# Designing a minibinder for bacterial 8-oxo-dGTP diphosphatase

Target, bacterial 8-oxo-dGTP diphosphatase: MDHHHVAIALISRHGRWLVQQRRAGVPLAGSWEFPGGKVEAGESGATALLREVMEEVGMAVTIDRALPPLTHDYADRRVTLHPFVCTATDAPVACEGQLLRWVTAEELANLEIPAANRALLSHLQAGEGAR

Starting binder: MSRRARIRRVLLRLAAQLERSNSRTVFDSVYEEARREVGDEALNRALERILRSLERRRASARRRRRYLYKFFLAYARNM

Structure prediction before any mutation:
């Protein structure tokens, strides 16, 4: 069984969190998610996070802290999410043509998000990284 | 000086060079120097992915310079 590691950026600004929605016609279209991506061989989770955030939303973030990893088993693979609480002062750019939103934890709870990401809501509702 | 501290200083110096010039020659020199001086496979792979993505989007020379600049700052900031 394949085991993938995914770095997840919890980017906050003014009590809101950056989320993105993939364009129609790509896998998982319509779901909202945090910026992030697969950690490559020989790469740390932090390095993967900075690379994916730059690639997807063009931001120079500061990693404030790492949250505990979350592992989820699918039928054909295991995925471990490595969440990082981040801040940034520059504006995001939709580098991949995706929709971008700044949402409160309450608004995010009402969005369509992957089940694995719902475990992160408790950290956002507790005020983690809300600045 | 530790390896992390040296890499951080190299990246900040290279970012400053990118900030001061729009030249394609400076961009190419900075990119190659970053690959050589850091010698970190993970960083080099990240740089290649970022540049490949910018090429796929047909990003201007100015946009490519700005993204490399911002990536160096982000990487150095988090070391």
């Amino acid at each position: 069984m394949d085991h993938h590691h995914v770095a997840i950026a919890l980017i906050s600004r003014h009590g809101r969190w950056l989320v993105q929605q993939r364009r129609a016609g790509v896998p998982l279209a319509g779901s909202w998610e945090f910026p992030g991506g697969k950690v490559e061989a020989g790469e740390s989770g932090a390095t993967a996070l900075l690379r994916e955030v730059m690639e997807e939303v063009g931001m120079a973030v500061t990693i404030d802290r790492a949250l505990p990893p979350l592992t989820h088993d699918y039928a054909d693979r295991r995925v471990t999410l490595h969440p990082f609480v981040c801040t940034a002062t520059d504006a995001p750019v939709a580098c991949e043509g995706q929709l971008l939103r700044w949402v409160t934890a309450e608004e995010l709870a009402n969005l369509e998000i992957p089940a694995a990401n719902r475990a992160l809501l408790s950290h956002l509702q507790a005020g983690e990284g809300a600045r | 000086m530790s390896r992390r501290a040296r890499i951080r200083r190299v990246l900040l110096r290279l970012a400053a060079q990118l900030e001061r010039s729009n030249s394609r020659t400076v961009f190419d020199s900075v990119y190659e120097e970053a690959r050589r001086e850091v010698g970190d496979e993970a960083l080099n792979r990240a740089l290649e992915r970022i540049l490949r993505s910018l090429e796929r989007r047909r990003a201007s020379a100015r946009r490519r310079r700005r993204y490399l600049y911002k990536f160096f700052l982000a990487y150095a900031r988090n070391m």

All structures and effects on binding are computed estimates, and none has been tested experimentally.

## Step 1: A42->H/A46->E/S53->N

In helix 3 of the starting binder, our first reference, A42, A46 and S53 rest against target E43, R51 and E55 respectively. Is predicted binding preserved with A42->H/A46->E/S53->N?

Result: No, it's reduced, and no reliable bound arrangement emerges. Larger side chains may crowd this face, but no single mutation can be blamed.

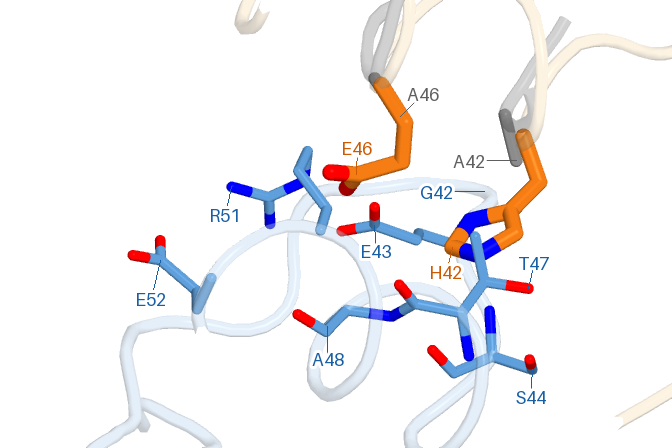
Binder A46->E and A42->H are overlaid on the reference pose near target E43 and R51, with old side chains gray, new ones orange and target residues blue. Each close-up shows one of several predicted models, with close polar atoms joined by dashes; the text goes by what most predictions agree on, which may be fewer bonds.

## Step 2: A42->L/R57->Q/Y67->K

Binder A42 touches target E43, and R57 hydrogen-bonds to the backbone of target C95. Y67, in binder helix 4, lies against target M54, G58 and C95. Does A42->L/R57->Q/Y67->K make the binder stick better?

Result: No, predicted binding is worse, and the reference stays. The binder's placement is uncertain, though replacing both partners of target C95 may contribute.

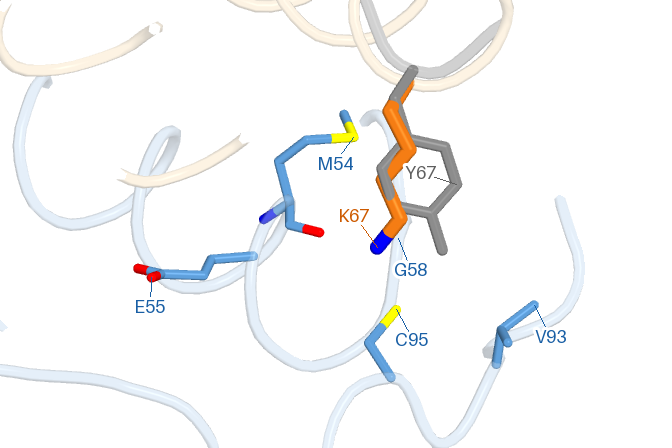
Binder Y67->K is overlaid on the reference pose beside target M54, G58 and C95.

## Step 3: R49->G

R49, in binder helix 3, forms salt bridges with target E40, E52 and E55 while pressing against target R51. Will the target be bound less tightly after R49->G?

Result: No, about equally tightly in the prediction, so the reference stands. Glycine only grazes target R51 and E55. Relief from repulsion between the two arginines may offset the lost salt bridges.

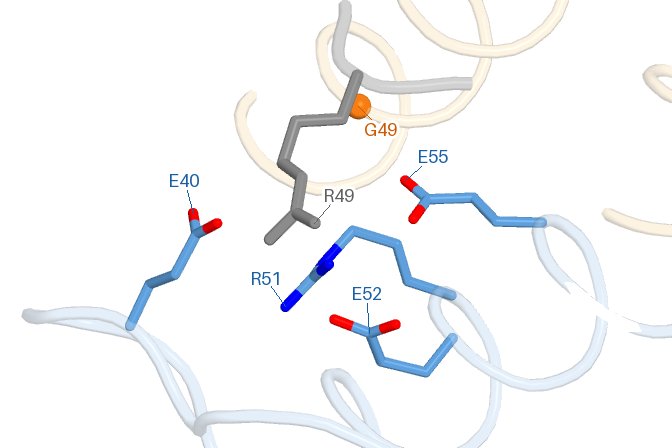
Binder R49->G is shown with target E40, R51, E52 and E55.

## Step 4: R77->A

R77, in binder helix 4, hydrogen-bonds to the backbone of target A60 and leans on target T62. Is binding preserved in the R77->A variant?

Result: No, it's predicted to fall, and R77 is retained. No dependable pose emerges. Alanine's methyl group cannot donate a hydrogen bond, which plausibly explains the loss.

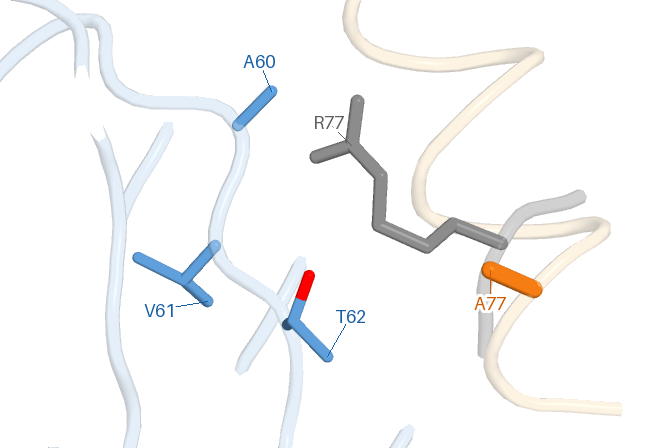
Binder R77->A is shown with target A60, V61 and T62.

## Step 5: Y67->H/R77->A

Binder Y67 covers target M54, G58 and C95, while binder R77 reaches target A60 and T62. Does Y67->H/R77->A improve the binder's hold?

Result: No, computed binding worsens, with no clear pose, and the pair is dropped. R77->A is unfavorable alone, so histidine's contribution remains unknown.

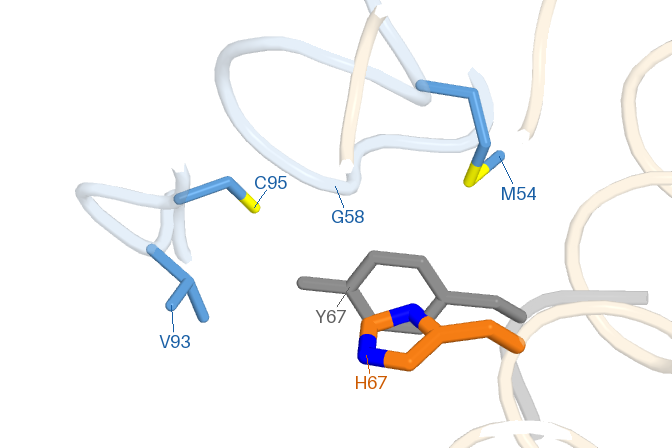
Binder Y67->H is overlaid on the reference pose near target M54, G58 and C95.

## Step 6: F71->I

F71, in binder helix 4, sits against L50, R51 and M54 of the target's helix. Will the target be bound less tightly after F71->I?

Result: No, modeled binding is about equal, and the reference keeps F71. Isoleucine touches only target M54. Binder I50 gains contact with target E55, while binder K70 and R77 lose their packing against target A60 and T62 respectively. A nonaromatic hydrophobic residue seems adequate here.

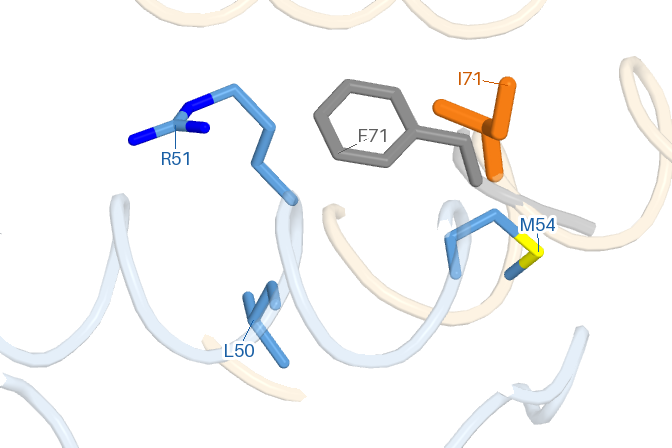
Binder F71->I is shown with target L50, R51 and M54.

## Step 7: N44->A

N44, in binder helix 3, has no persistent contact with the target. Is binding preserved in the N44->A variant?

Result: Preserved and improved, by prediction, so this becomes the reference. A44 also lacks a steady partner, so contacts do not explain the gain. Alanine favors helices more than asparagine does and may stabilize helix 3.

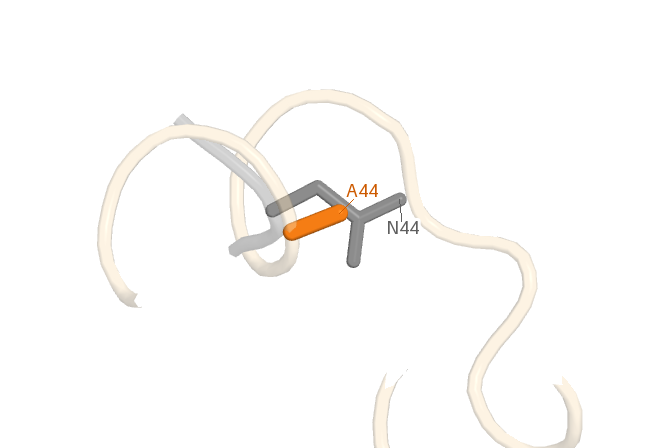
Binder N44->A is shown with no target residue near enough to draw.

## Step 8: K70->N/F71->Y/Y75->E

In binder helix 4, K70 forms a salt bridge with target D90, hydrogen-bonds to the target's G58 backbone and touches its M54, M59 and A60. Binder F71 meets target L50 and M54, and binder Y75 meets target T47. Does K70->N/F71->Y/Y75->E make the binder stick better?

Result: No, predicted binding is far worse, with no trustworthy pose, and the set is discarded. Losing lysine's charge and adding polarity beside hydrophobic target residues could both contribute.

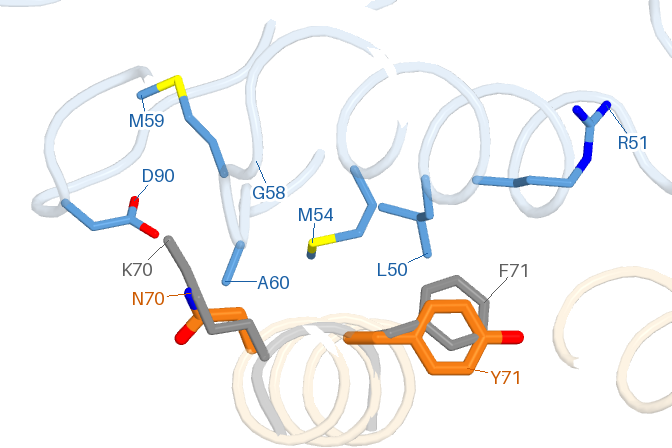
Binder K70->N and F71->Y are overlaid on the reference pose near target L50, M54 and D90.

## Step 9: K70->A/A74->R

Binder K70 links target G58 and D90, and A74, a helical turn away, fits against target A60. Will the target be bound less tightly after K70->A/A74->R?

Result: Yes, far less tightly in the model, so the reference stays. The pose is unresolved. Alanine cannot make lysine's polar bonds, and arginine may be too bulky at 74, but these effects cannot be separated.

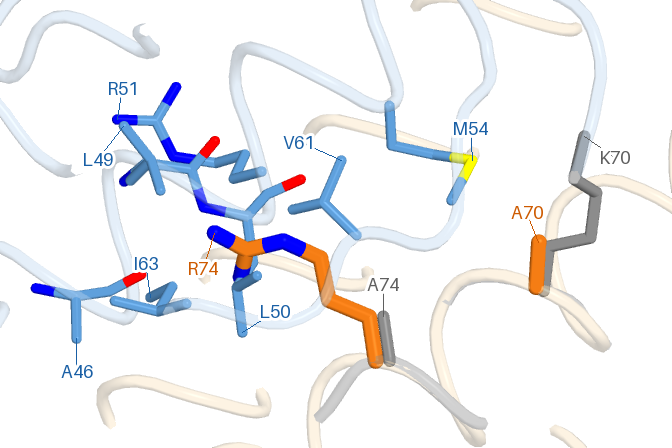
Binder K70->A and A74->R are overlaid on the reference pose near target L50, M54 and V61.

## Step 10: R45->E

R45, in binder helix 3, only brushes target A41. Is binding preserved in the R45->E variant?

Result: No, predicted binding is reduced, and R45 stays. Glutamate finds no lasting contact, although binder N78 gains one with target T62. A negative charge probably suits the target's acidic loop, with E40 and E43, poorly.

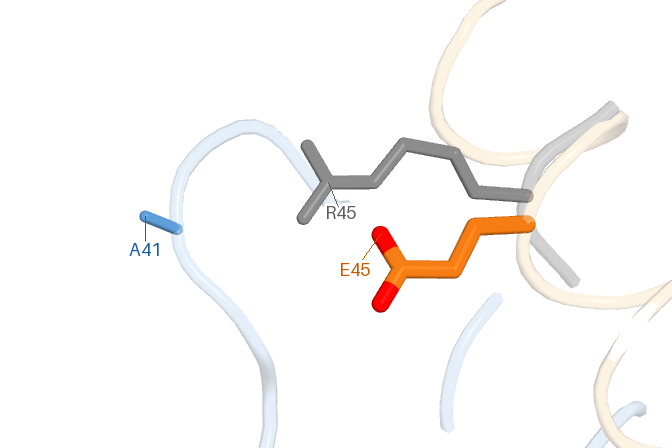
Binder R45->E is shown with target A41.

## Step 11: A42->E/F71->W

Binder A42 lightly touches target G42 and E43, while binder F71 rests on target L50 and M54. Does A42->E/F71->W strengthen binding?

Result: No, computed binding weakens, and neither mutation is kept. E42 hydrogen-bonds to target S44 and T47, while W71 retains only target M54. Other contacts rearrange, with binder A46 leaving target R51 and binder Y67 leaving target G58. The new hydrogen bonds may come at the expense of overall fit.

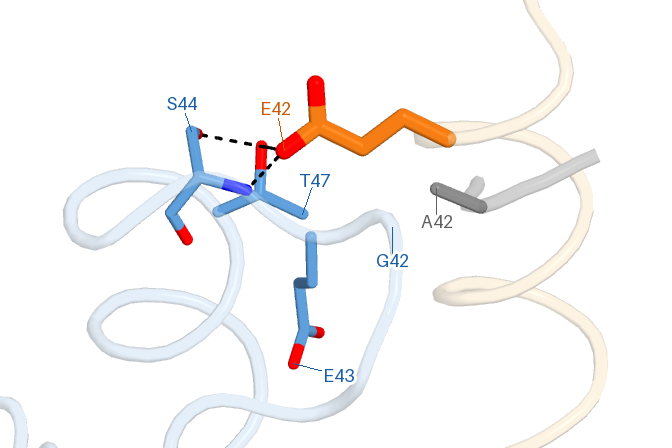
Binder A42->E is shown with target G42, E43, S44 and T47.

## Step 12: A46->V

A46, in binder helix 3, nestles against target R51. Will the target be bound less tightly after A46->V?

Result: Yes, less tightly by prediction, so A46 remains. Valine touches target E43, T47 and R51, but binder R49 loses its salt bridges to target E40 and E52, and binder I50 loses target M54. The branched side chain may wedge the helices apart.

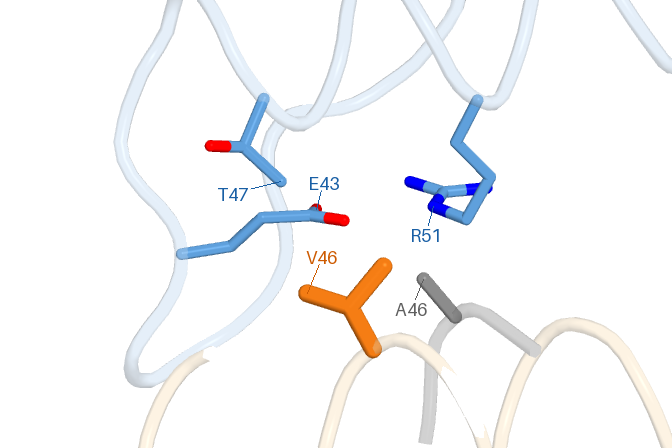
Binder A46->V is shown with target E43, T47 and R51.

## Step 13: Y67->R

Binder Y67 lies across target M54, G58 and C95. Is binding preserved in the Y67->R variant?

Result: Preserved and improved in the model, making this the reference. Arginine keeps the packing against target M54 and G58 and adds a hydrogen bond to the M54 backbone. Its long stem and hydrogen-bonding tip may suit the end of this target helix. Lysine and histidine appeared here only alongside other mutations, so they offer no clean comparison.

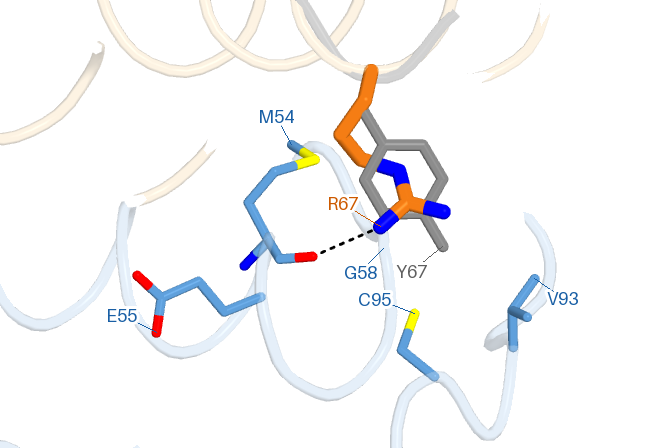
Binder Y67->R is shown with target M54, G58 and C95.

## Step 14: L12->R/R49->S

L12, in binder helix 1, has no regular target partner. Binder R49 pairs with target E40, E52 and E55, close to the positive target R51. Does L12->R/R49->S make the binder stick better?

Result: Yes, predicted binding improves, and both mutations enter the reference. S49 touches target R51 and hydrogen-bonds to target E55, which binder S53 now also contacts. R12 makes no steady contact. Serine may supply a polar bond without charge repulsion, but its effect is not isolated.

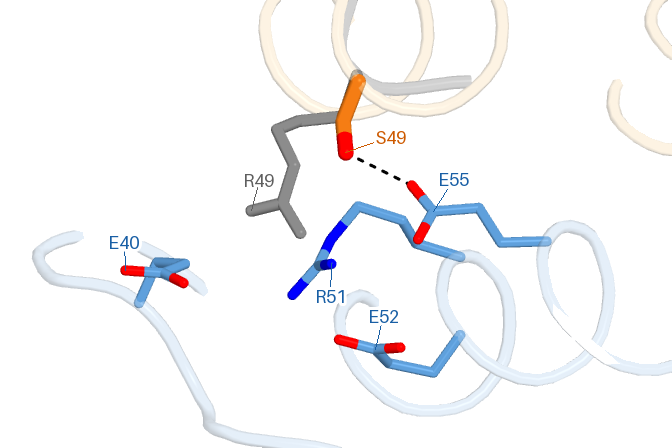
Binder R49->S is shown with target E40, R51, E52 and E55.

## Step 15: R45->F

In this reference, binder R45 hydrogen-bonds to the backbone of target A41. Will the target be bound less tightly after R45->F?

Result: No, computed binding is about equally tight, and the reference is unchanged. Phenylalanine lies against target E40, E43 and R51, and this packing may compensate for the missing hydrogen bond.

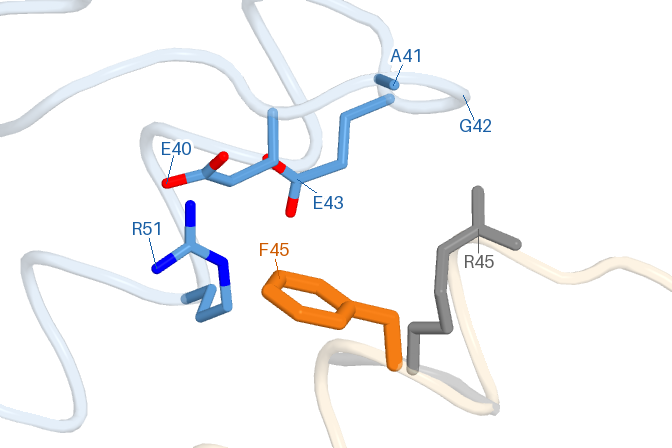
Binder R45->F is shown with target E40, A41, E43 and R51.

## Step 16: S53->H

S53, in binder helix 3, rests on target E55. Is binding preserved in the S53->H variant?

Result: Yes, essentially preserved in the prediction, and the reference stays. Histidine keeps that contact and hydrogen-bonds to the same residue's backbone. Binder F71 gains target R51, but binder R57 approaches target R23, and their repulsion may cancel the gains.

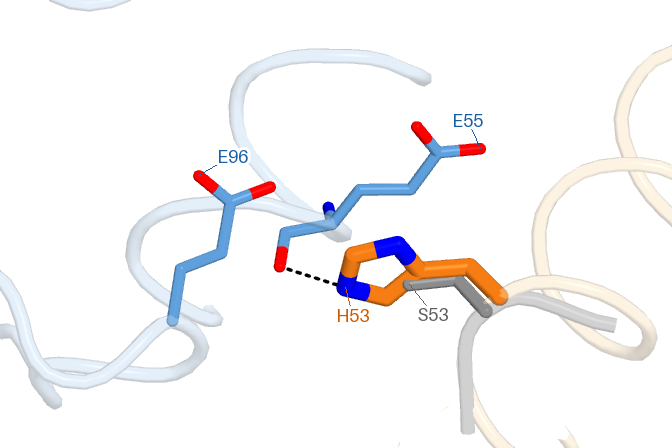
Binder S53->H is shown with target E55 and E96.

## Step 17: S2->T/S53->A/E55->I

Binder S53 touches target E55. The binder's S2, in a loop, and its own E55, in helix 3, have no consistent target contacts. Does S2->T/S53->A/E55->I make the binder stick better?

Result: Yes, predicted binding improves greatly, and this becomes the reference. A53 still touches target E55, while T2 and I55 find no steady partners, leaving the gain unexplained by contacts. A more stable helix or less negative charge near an acidic target could help, but no single mutation earns the credit.

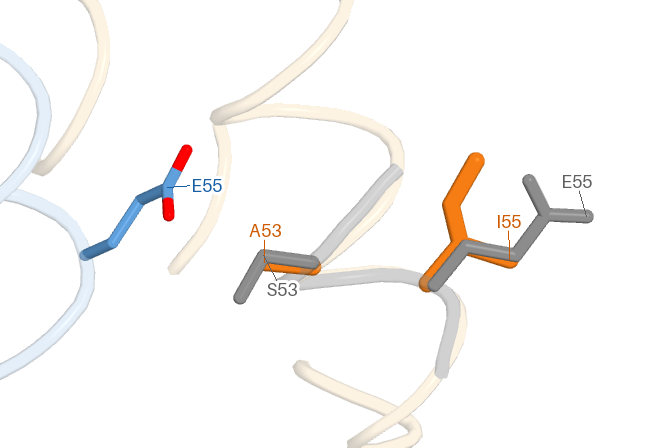
Binder S53->A and E55->I are shown with the target's E55.

## Step 18: R45->Q

Binder R45 now hydrogen-bonds to the backbone of target G42. Will the target be bound less tightly after R45->Q?

Result: Yes, far less tightly by prediction, so R45 is kept. Glutamine merely skims target A41, and binder K70 loses its packing against target D90. Glutamine may fall short because it offers neither arginine's charge and reach nor phenylalanine's broad surface.

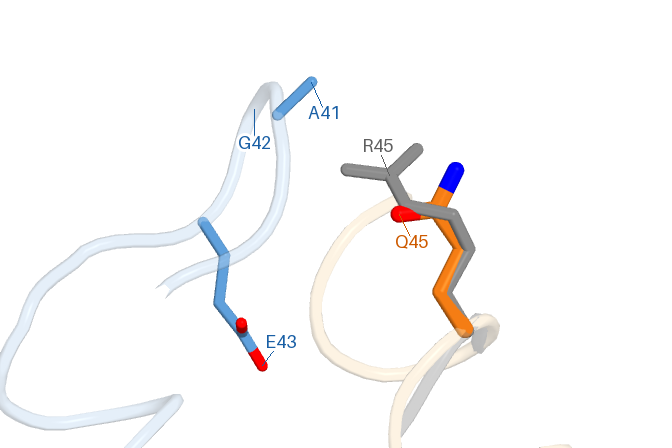
Binder R45->Q is shown with target A41, G42 and E43.

## Step 19: A46->V

Binder A46 still sits against target R51, now with serine at binder position 49. Is binding preserved with A46->V in this setting?

Result: No, it's predicted to drop sharply, and the reference stands. The variant has no reliable pose. As in step 12, the likely reason is too little room for valine.

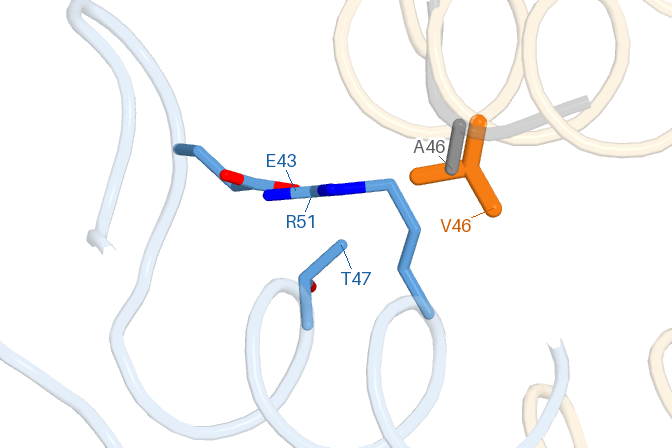
Binder A46->V is shown beside target E43, T47 and R51.

## The resulting design

The best design is the reference from step 17, carrying S2->T/L12->R/N44->A/R49->S/S53->A/E55->I/Y67->R. It is predicted to bind far better than the starting binder, and its interface is modeled with confidence.

Final binder: MTRRARIRRVLRRLAAQLERSNSRTVFDSVYEEARREVGDEALARALESILRALIRRRASARRRRRRLYKFFLAYARNM

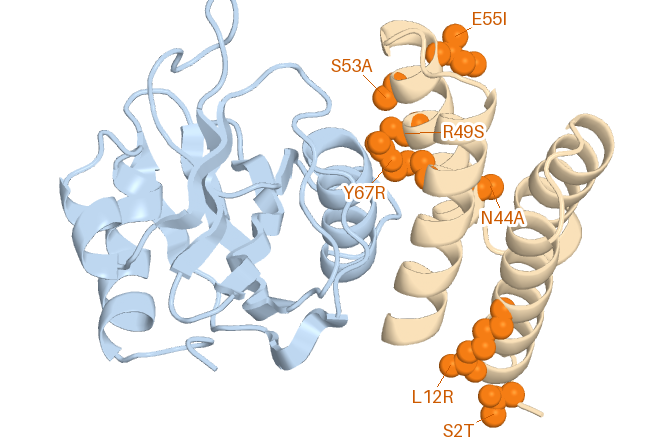
The whole final complex is shown with the target pale blue, the binder pale orange and side chains that differ from the start as orange spheres.

## What this target wants from a binder

The predictions favor two binder helices gathered around target L50, R51 and M54. Hydrophobic binder I50 and F71 cover this patch, with isoleucine tolerated at 71.

On helix 4, they favor long, positive side chains: R67 against target M54 and G58, K70 reaching target D90 and the G58 backbone, and R77 bonding to the backbone of target A60. Binder N78 bonds to the backbones of target V61 and I63, while binder A74 and Y75 touch target A60 and T47, although these three binder positions are never tested individually.

On helix 3, the favored combination is alanine at 46 and 53 and serine at 49, facing target R51 and E55, though 53 also accepts histidine. Position 45 suits arginine, which reaches the target loop's backbone, or phenylalanine, which packs instead. Alanine at 44 helps without a steady contact.

The predictions argue against valine at 46, glutamate or glutamine at 45 and alanine at 77. Combinations that replace K70 or enlarge A42 also fare poorly. Extra contacts alone do not ensure better predicted binding, especially when they displace existing ones.